The target is SsgA, a sporulation protein from Streptomyces. Its binding site is a largely hydrophobic surface of beta strands, bordered by loops and several acidic residues.

Target sequence: MAYHLDKSLDMELVLAPDEHVTVPASLRYGSDDPYAVTFAFHTGTEAPVTWTFARDLLADGVLRPTGDGDIRLWPSGAGHGMVLNLALSSPAGRARLAAPLRVVTDWLTHTYHLVPAGRETDDLDVEAELCRLLHGAG

Starting minibinder, 63 residues: NNPGVRRLNANVKVRIAGGKRIADVYVRDVKTGVIQRFAFELESDWDLLFLIFPAAHKFLASQ

Predicted complex (target, then binder):
């Protein structure tokens, strides 16, 4: 049985330091694809625009600048104003988005409670892990 | 929550015209309520996110 952790948030498309476009988005994770995370951007169309990349890349990116090819991630700011920056590139263009760092980090931590790092390929007892999360959360 | 930051909203609607898919990108200034529409030929759904960027730039240039 697959389990999912989804979180809605607003992200900011950064045109310039003082000029932002708000884009509703979702963070998506499923235990059936445990190495990957998905950012879904809700542009107003029937289906969102999605970017899927390595969970470990996101885990590095919330702590320090990281990236590969089409995706770069880095934290910036101070205190409660900290953001995760996401720079996306494709032949169609480039975009830089910012998300509240604490929201992304809290959600990411829950994905690691569901499927711990280094245990993604194990024959994980998902029911036992879910029970632990529910009792720990209660 | 930065008072010096200009905030816009964007919403995309897709229509068919002349046998082509057209993305209408509506850009609104959150503070003033001014809204403008910019049309782009859509080649793939991937383009939808990236079309917000040039639409917002056109909005700001037109003020």
């Amino acid at each position: 049985m697959a389990y999912h952790l989804d979180k809605s948030l607003d992200m900011e498309l950064v045109l310039a330091p003082d000029e932002h476009v708000t884009v509703p988005a979702s963070l998506r994770y499923g235990s059936d694809d445990p190495y990957a995370v998905t950012f879904a951007f809700h542009t107003g169309t029937e289906a969102p625009v999605t970017w899927t990349f390595a969970r470990d890349l996101l885990a590095d990116g919330v702590l320090r600048p990281t990236g590969d090819g089409d995706i770069r991630l880095w934290p910036s700011g101070a205190g409660h104003g900290m953001v995760l920056n996401l720079a996306l590139s494709s032949p169609a263009g480039r975009a830089r988005l910012a998300a509240p760092l604490r929201v992304v980090t809290d959600w990411l931590t829950h994905t690691y409670h569901l499927v711990p790092a280094g245990r993604e390929t194990d024959d994980l007892d998902v029911e036992a892990e879910l029970c632990r999360l529910l009792h720990g959360a209660g | 929550n930065n008072p010096g930051v200009r905030r816009l909203n964007a919403n995309v609607k897709v229509r068919i015209a002349g046998g082509k898919r057209i993305a209408d990108v509506y850009v609104r200034d959150v503070k003033t309520g001014v809204i403008q529409r910019f049309a782009f030929e859509l080649e793939s759904d991937w383009d939808l996110l990236f079309l917000i960027f040039p639409a917002a730039h056109k909005f700001l240039a037109s003020q």

All structures and outcomes here are computed by a structural model, so they are plausible but untested. Each trial makes one mutation in the working design, the best binder so far.

## Trial 1: His57

The starting design has no reliably modelled pose, so its contacts are unknown. What comes of changing histidine 57 to arginine in its helix?

Predicted affinity increases, and the mutation is kept. Arg57 makes no steady contact with the target, so contacts do not explain the gain.

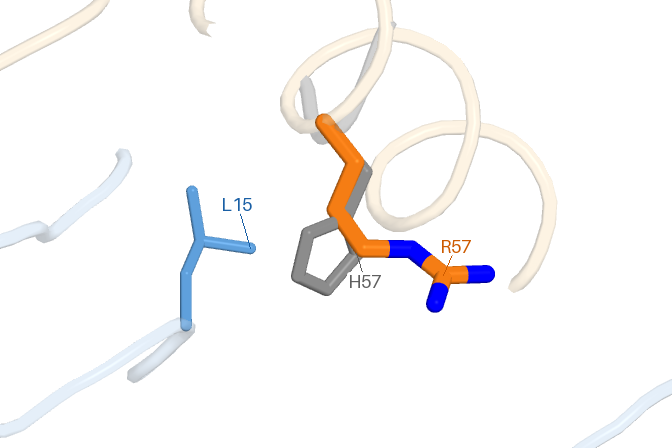
Histidine 57 to arginine near target Leu15, with the old side chain gray, the new one orange and target residues blue. Only one of the repeated predictions is pictured each time, with dashes for its possible hydrogen bonds; the text counts only contacts that most of the models share.

## Trial 2: Phe53

The binder's helical Phe53 rests against target Leu15. How does phenylalanine 53 to alanine fare?

It scores far above the working design and is carried forward. Ala53 only grazes target Leu13 and Leu15; losing the ring may let the helix settle more comfortably.

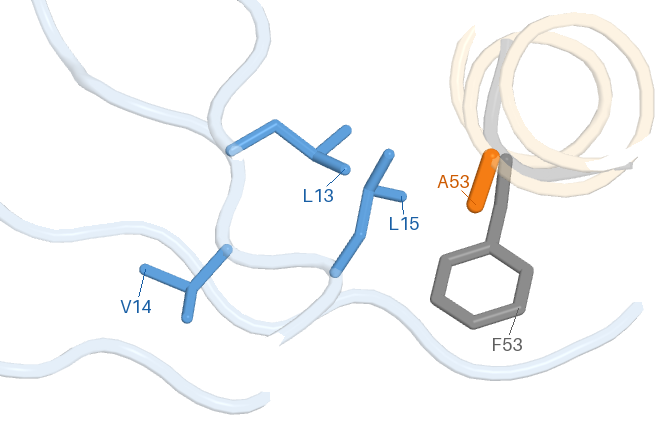
Phenylalanine 53 to alanine beside target Leu13, Val14 and Leu15.

## Trial 3: Leu8

In the binder's first strand, Leu8 forms backbone hydrogen bonds with target His20 and Thr22 and lies against Val21. What does leucine 8 to asparagine do?

Predicted affinity decreases sharply, so leucine stays. The binder can no longer be placed with confidence, probably because a polar amide is a poor partner for hydrophobic Val21.

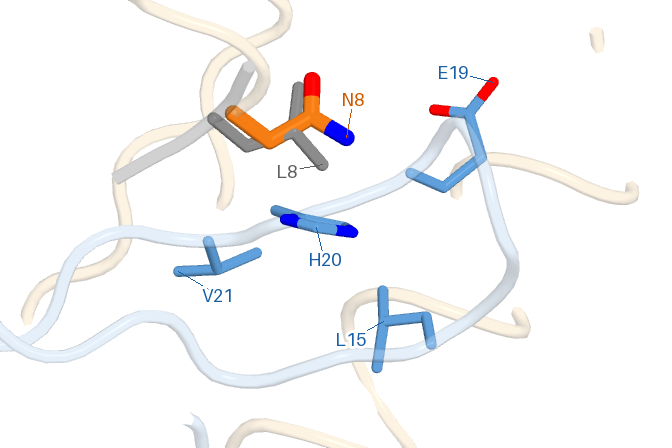
Leucine 8 to asparagine near target Leu15, Glu19, His20 and Val21.

## Trial 4: Phe50

Phe50, on the binder's helix, nestles among target Trp51, Leu88, Ser90 and Ala92 through Ala95. What about phenylalanine 50 to isoleucine?

The variant underperforms in silico and is dropped. Ile50 reaches only target Leu88, Ser89, Gly93 and Arg94, and neighboring helix contacts shift. A branched chain likely fills this pocket less well than a flat ring.

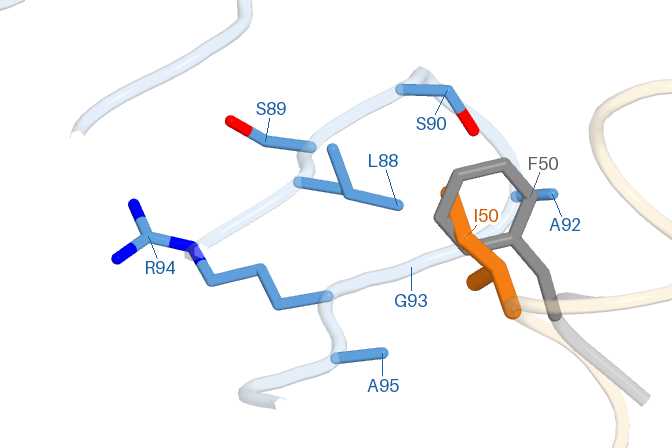
Phenylalanine 50 to isoleucine amid target Leu88, Ser89, Gly93 and Arg94.

## Trial 5: Val5

Val5, in a binder loop, touches target Asp18. Does valine 5 to leucine make a difference?

Predicted affinity is about the same, and valine remains. Leu5 reaches target His20 as well as Asp18, apparently to little benefit.

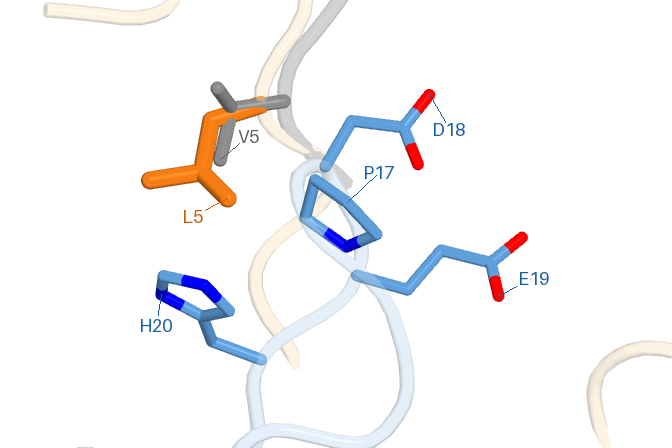
Valine 5 to leucine beside target Pro17 through His20.

## Trial 6: Gln36

Gln36, in the binder's third strand, has no lasting contact with the target. What follows from glutamine 36 to arginine?

The variant scores about level with the working design and is not adopted. Arg36 also finds no steady partner, which may be why.

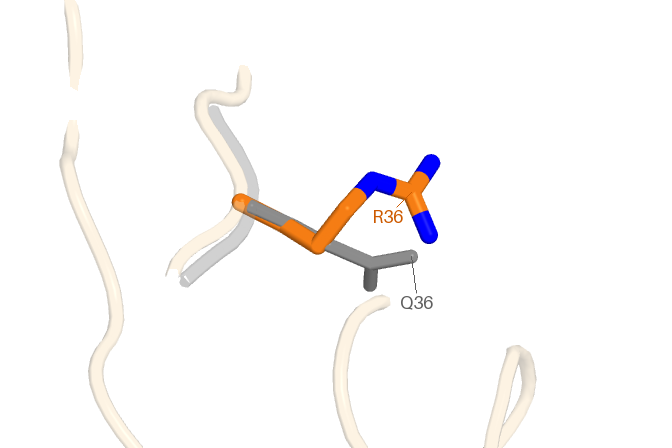
Glutamine 36 to arginine, with no target residue close enough to draw.

## Trial 7: Trp46

The binder's helical Trp46 leans on target Trp51. How does tryptophan 46 to leucine compare?

It performs much the same in silico, leaving the working design unchanged. Leu46 still meets Trp51, suggesting that the aromatic ring offers no special advantage.

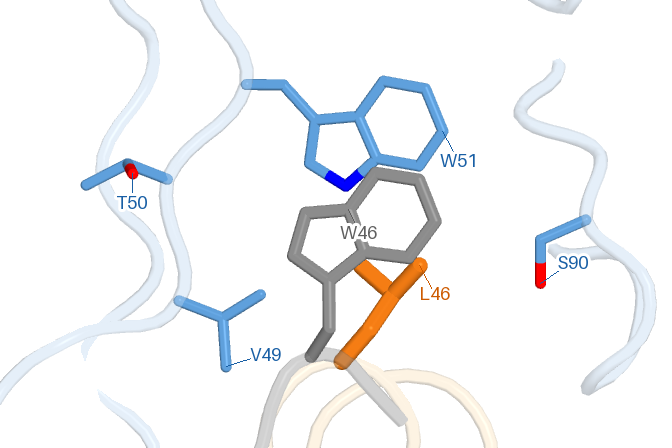
Tryptophan 46 to leucine near target Val49, Trp51 and Ser90.

## Trial 8: Phe50

The binder's Phe50 occupies the pocket lined by target Trp51, Leu88 and their neighbors. What happens when phenylalanine 50 to tyrosine adds a hydroxyl?

Predicted affinity decreases, and phenylalanine stays. Tyr50 hydrogen-bonds to target Ser90 but loses Trp51 and Leu88. Accommodating the hydroxyl probably draws the ring away from these hydrophobic partners.

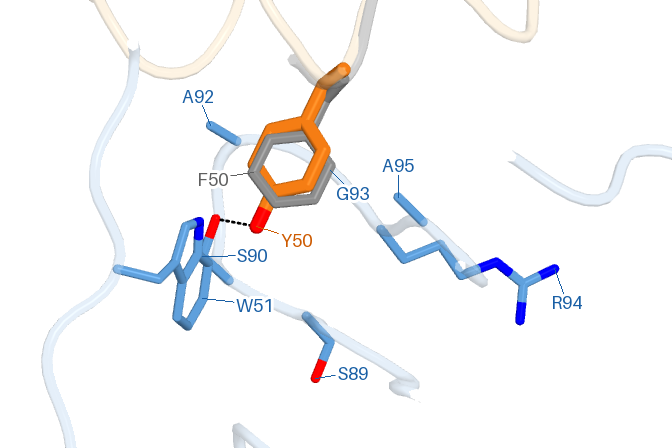
Phenylalanine 50 to tyrosine amid target Trp51, Ser90 and Ala92 through Ala95.

## Trial 9: Val12

Val12, in the binder's first strand, pairs its backbone with target Thr43 and also touches Thr45. What is the effect of valine 12 to proline?

The variant scores far below the working design and is discarded. Pro12 still touches Thr43, but the hydrogen bond disappears, and binder Leu48 loses target Thr45 and Val49. Proline has no backbone NH to donate, which likely disrupts the pairing.

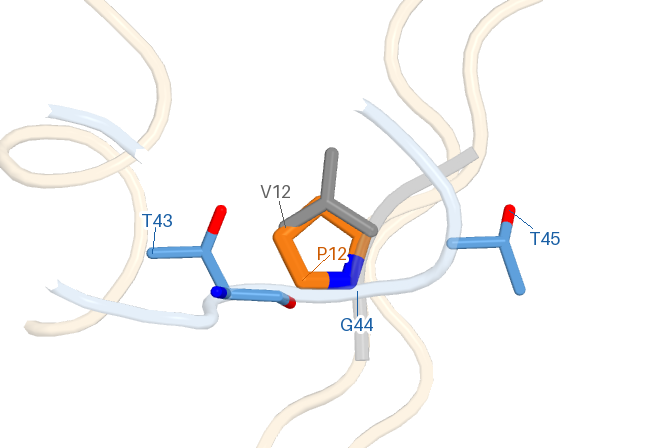
Valine 12 to proline beside target Thr43, Gly44 and Thr45.

## Trial 10: Ala56

Ala56, on the binder's helix, sits against target Leu15. Where does alanine 56 to tryptophan lead?

Predicted affinity decreases steeply, so alanine is retained. No dependable pose emerges, plausibly because the large indole cannot fit between helix and target.

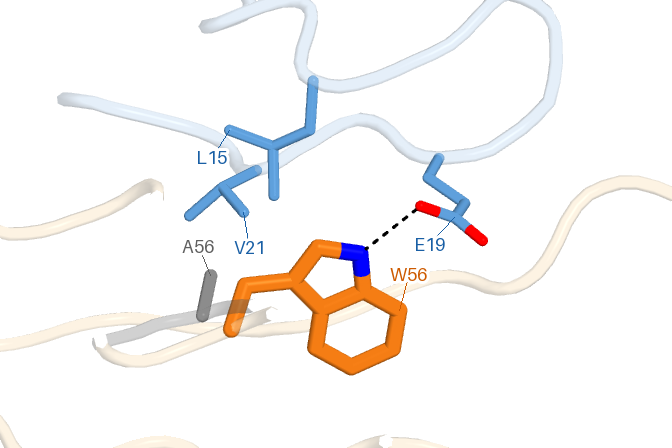
Alanine 56 to tryptophan near target Leu15, Glu19 and Val21.

## Trial 11: Ile52

The binder's helical Ile52 contacts target Leu13 and Val21. How does the design respond to isoleucine 52 to alanine?

It underperforms badly in silico, and isoleucine stays. The pose becomes uncertain; a lone methyl group probably leaves a gap against these hydrophobic residues.

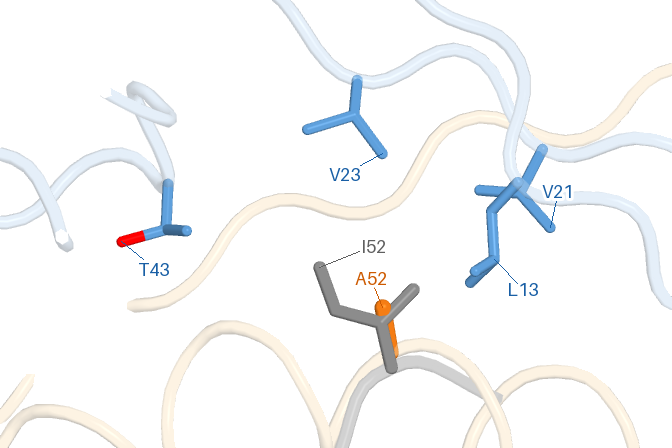
Isoleucine 52 to alanine near target Leu13, Val21, Val23 and Thr43.

## Trial 12: Arg6

Arg6, in the binder's first strand, makes backbone hydrogen bonds with target Asp18 and His20 and lies along Glu19. What does reversing its charge, arginine 6 to glutamate, bring?

The result is a large decrease in predicted affinity, and the mutation is dropped. Glu6 only brushes Asp18 and His20, while binder Leu8 loses its backbone bond to His20. Repulsion from the target's acidic residues may peel the strand away.

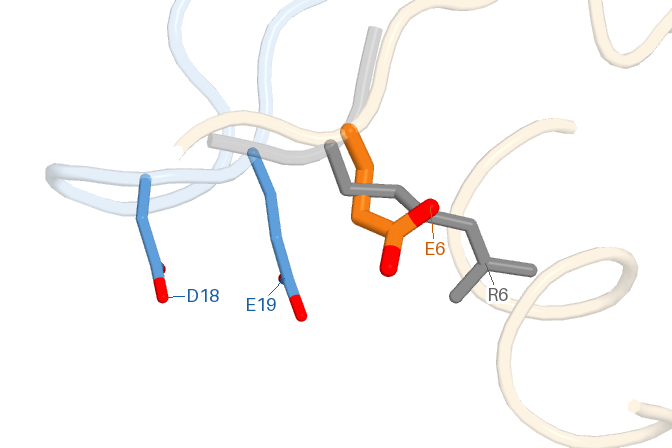
Arginine 6 to glutamate beside target Asp18 and Glu19.

## Trial 13: Arg7

Next along the binder's strand, Arg7 makes only glancing contact with target Glu12 and His20. What about arginine 7 to leucine?

It scores far below the working design, which keeps arginine. Leu7 has the same faint contacts, so these do not explain the drop, though lost attraction to Glu12 may contribute.

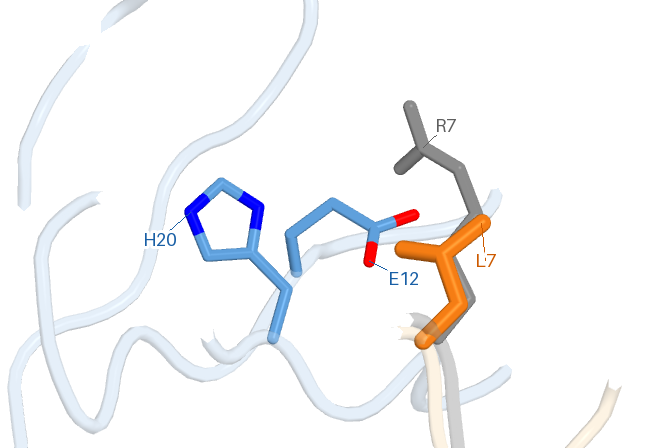
Arginine 7 to leucine near target Glu12 and His20.

## Trial 14: Trp46

The binder's helix still presents Trp46 to target Trp51. How does tryptophan 46 to alanine turn out?

It outperforms the working design in silico and is carried forward. Ala46 leaves Trp51 and just skims target Val49. Since leucine changed little, a much smaller side chain may be needed to relieve crowding here.

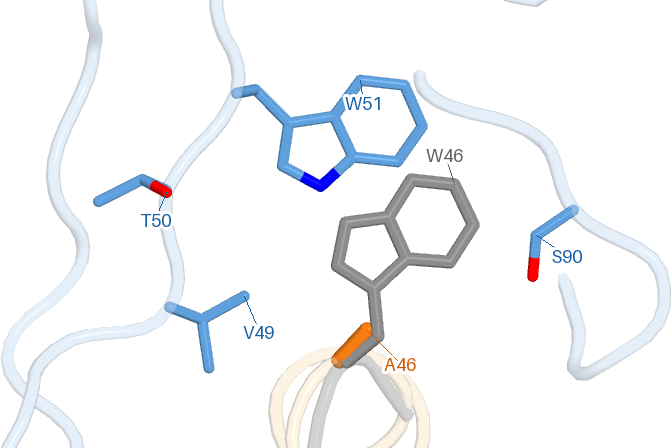
Tryptophan 46 to alanine near target Val49, Trp51 and Ser90.

## Trial 15: Phe50

In the new working design, Phe50 touches target Ser89 along with its earlier partners. What comes of phenylalanine 50 to histidine?

Predicted affinity decreases, so phenylalanine remains. His50 keeps target Trp51 and hydrogen-bonds to the backbones of Leu88 and Gly93, but loses Ser89, Ser90 and Ala95. The bonds probably do not repay the cost of burying a smaller, polar ring.

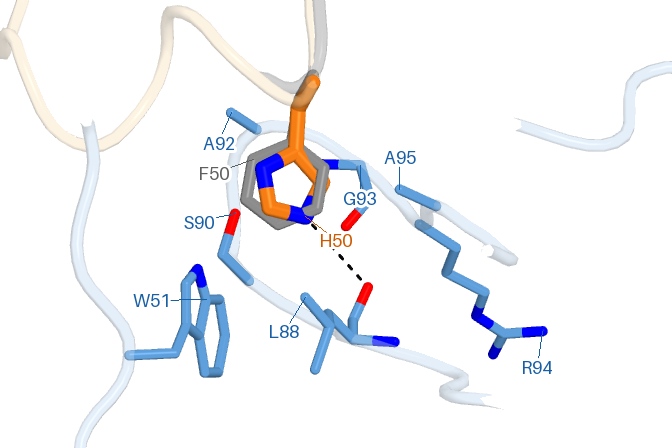
Phenylalanine 50 to histidine amid target Trp51, Leu88 and Gly93.

## Trial 16: Val5

The binder's loop residue Val5 now touches both Asp18 and His20 on the target. What does valine 5 to threonine do?

Predicted affinity holds roughly steady, and valine is kept. The similarly shaped Thr5 has the same partners, suggesting that polarity matters little here.

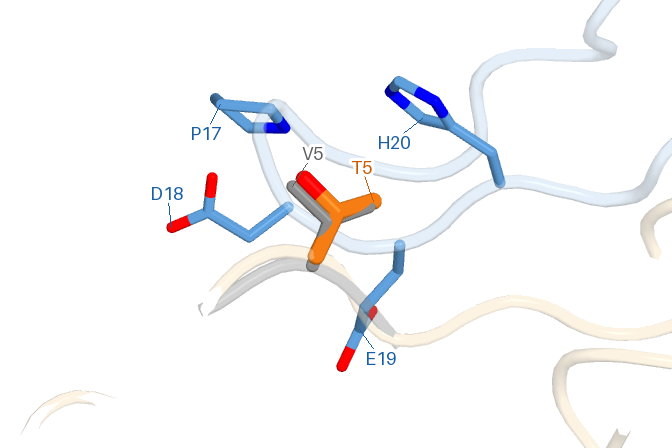
Valine 5 to threonine beside target Pro17 through His20.

## Trial 17: Leu49

Leu49, on the binder's helix, meets target Phe41. How does leucine 49 to phenylalanine fare?

It scores below the working design and is set aside. Phe49 adds target Ala95 and Leu97, and binder Lys13 gains a hydrogen bond to the backbone of target Gly44. These gains do not explain the decline, though the ring may crowd the interface.

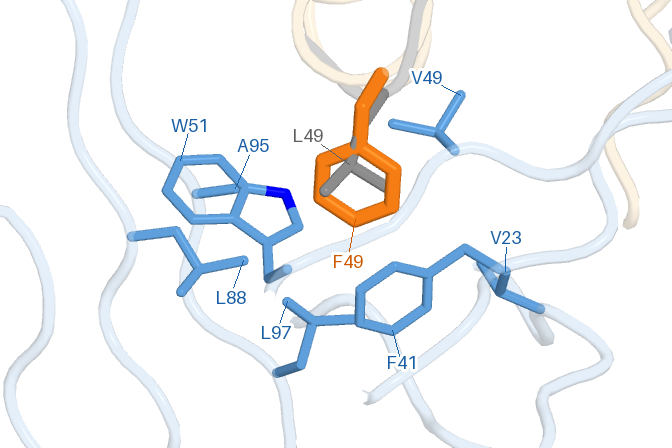
Leucine 49 to phenylalanine amid target Phe41, Ala95 and Leu97.

## What the target wants

The best design combines histidine 57 to arginine, phenylalanine 53 to alanine and tryptophan 46 to alanine. It scores far above the start and has a confidently predicted interface.

Final sequence: NNPGVRRLNANVKVRIAGGKRIADVYVRDVKTGVIQRFAFELESDADLLFLIAPAARKFLASQ

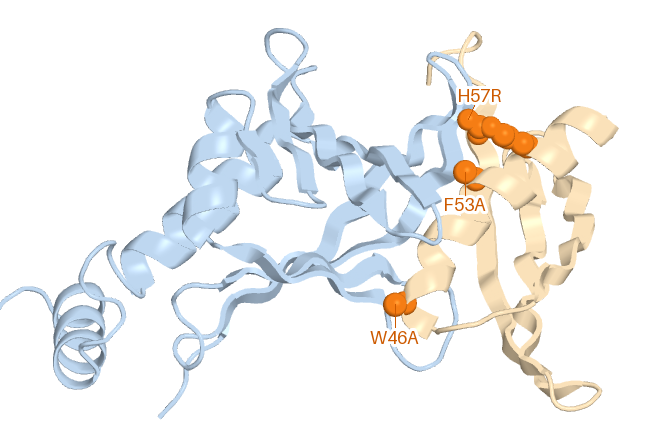
The final complex, with the target pale blue, the binder pale orange and side chains that differ from the start as orange spheres.

The predictions favor a binder strand that pairs its backbone with target Asp18, His20, Thr22 and Thr43. Along it, they prefer arginine at 6, hydrophobic leucine at 8, valine at 12, and arginine at 7, which forms a salt bridge with target Glu12 in the final model. They disfavor an acid at 6, leucine at 7, a polar amide at 8 and proline at 12.

On the binder's helix, they favor phenylalanine at 50 over branched or more polar replacements, isoleucine at 52 against target Leu13 and Val21, and leucine at 49 against target Phe41. Alanine suits 46, 53 and 56, where large aromatic rings are best avoided. Arginine is preferred to histidine at 57 for reasons that remain unclear, while positions 5 and 36 tolerate the mutations tried.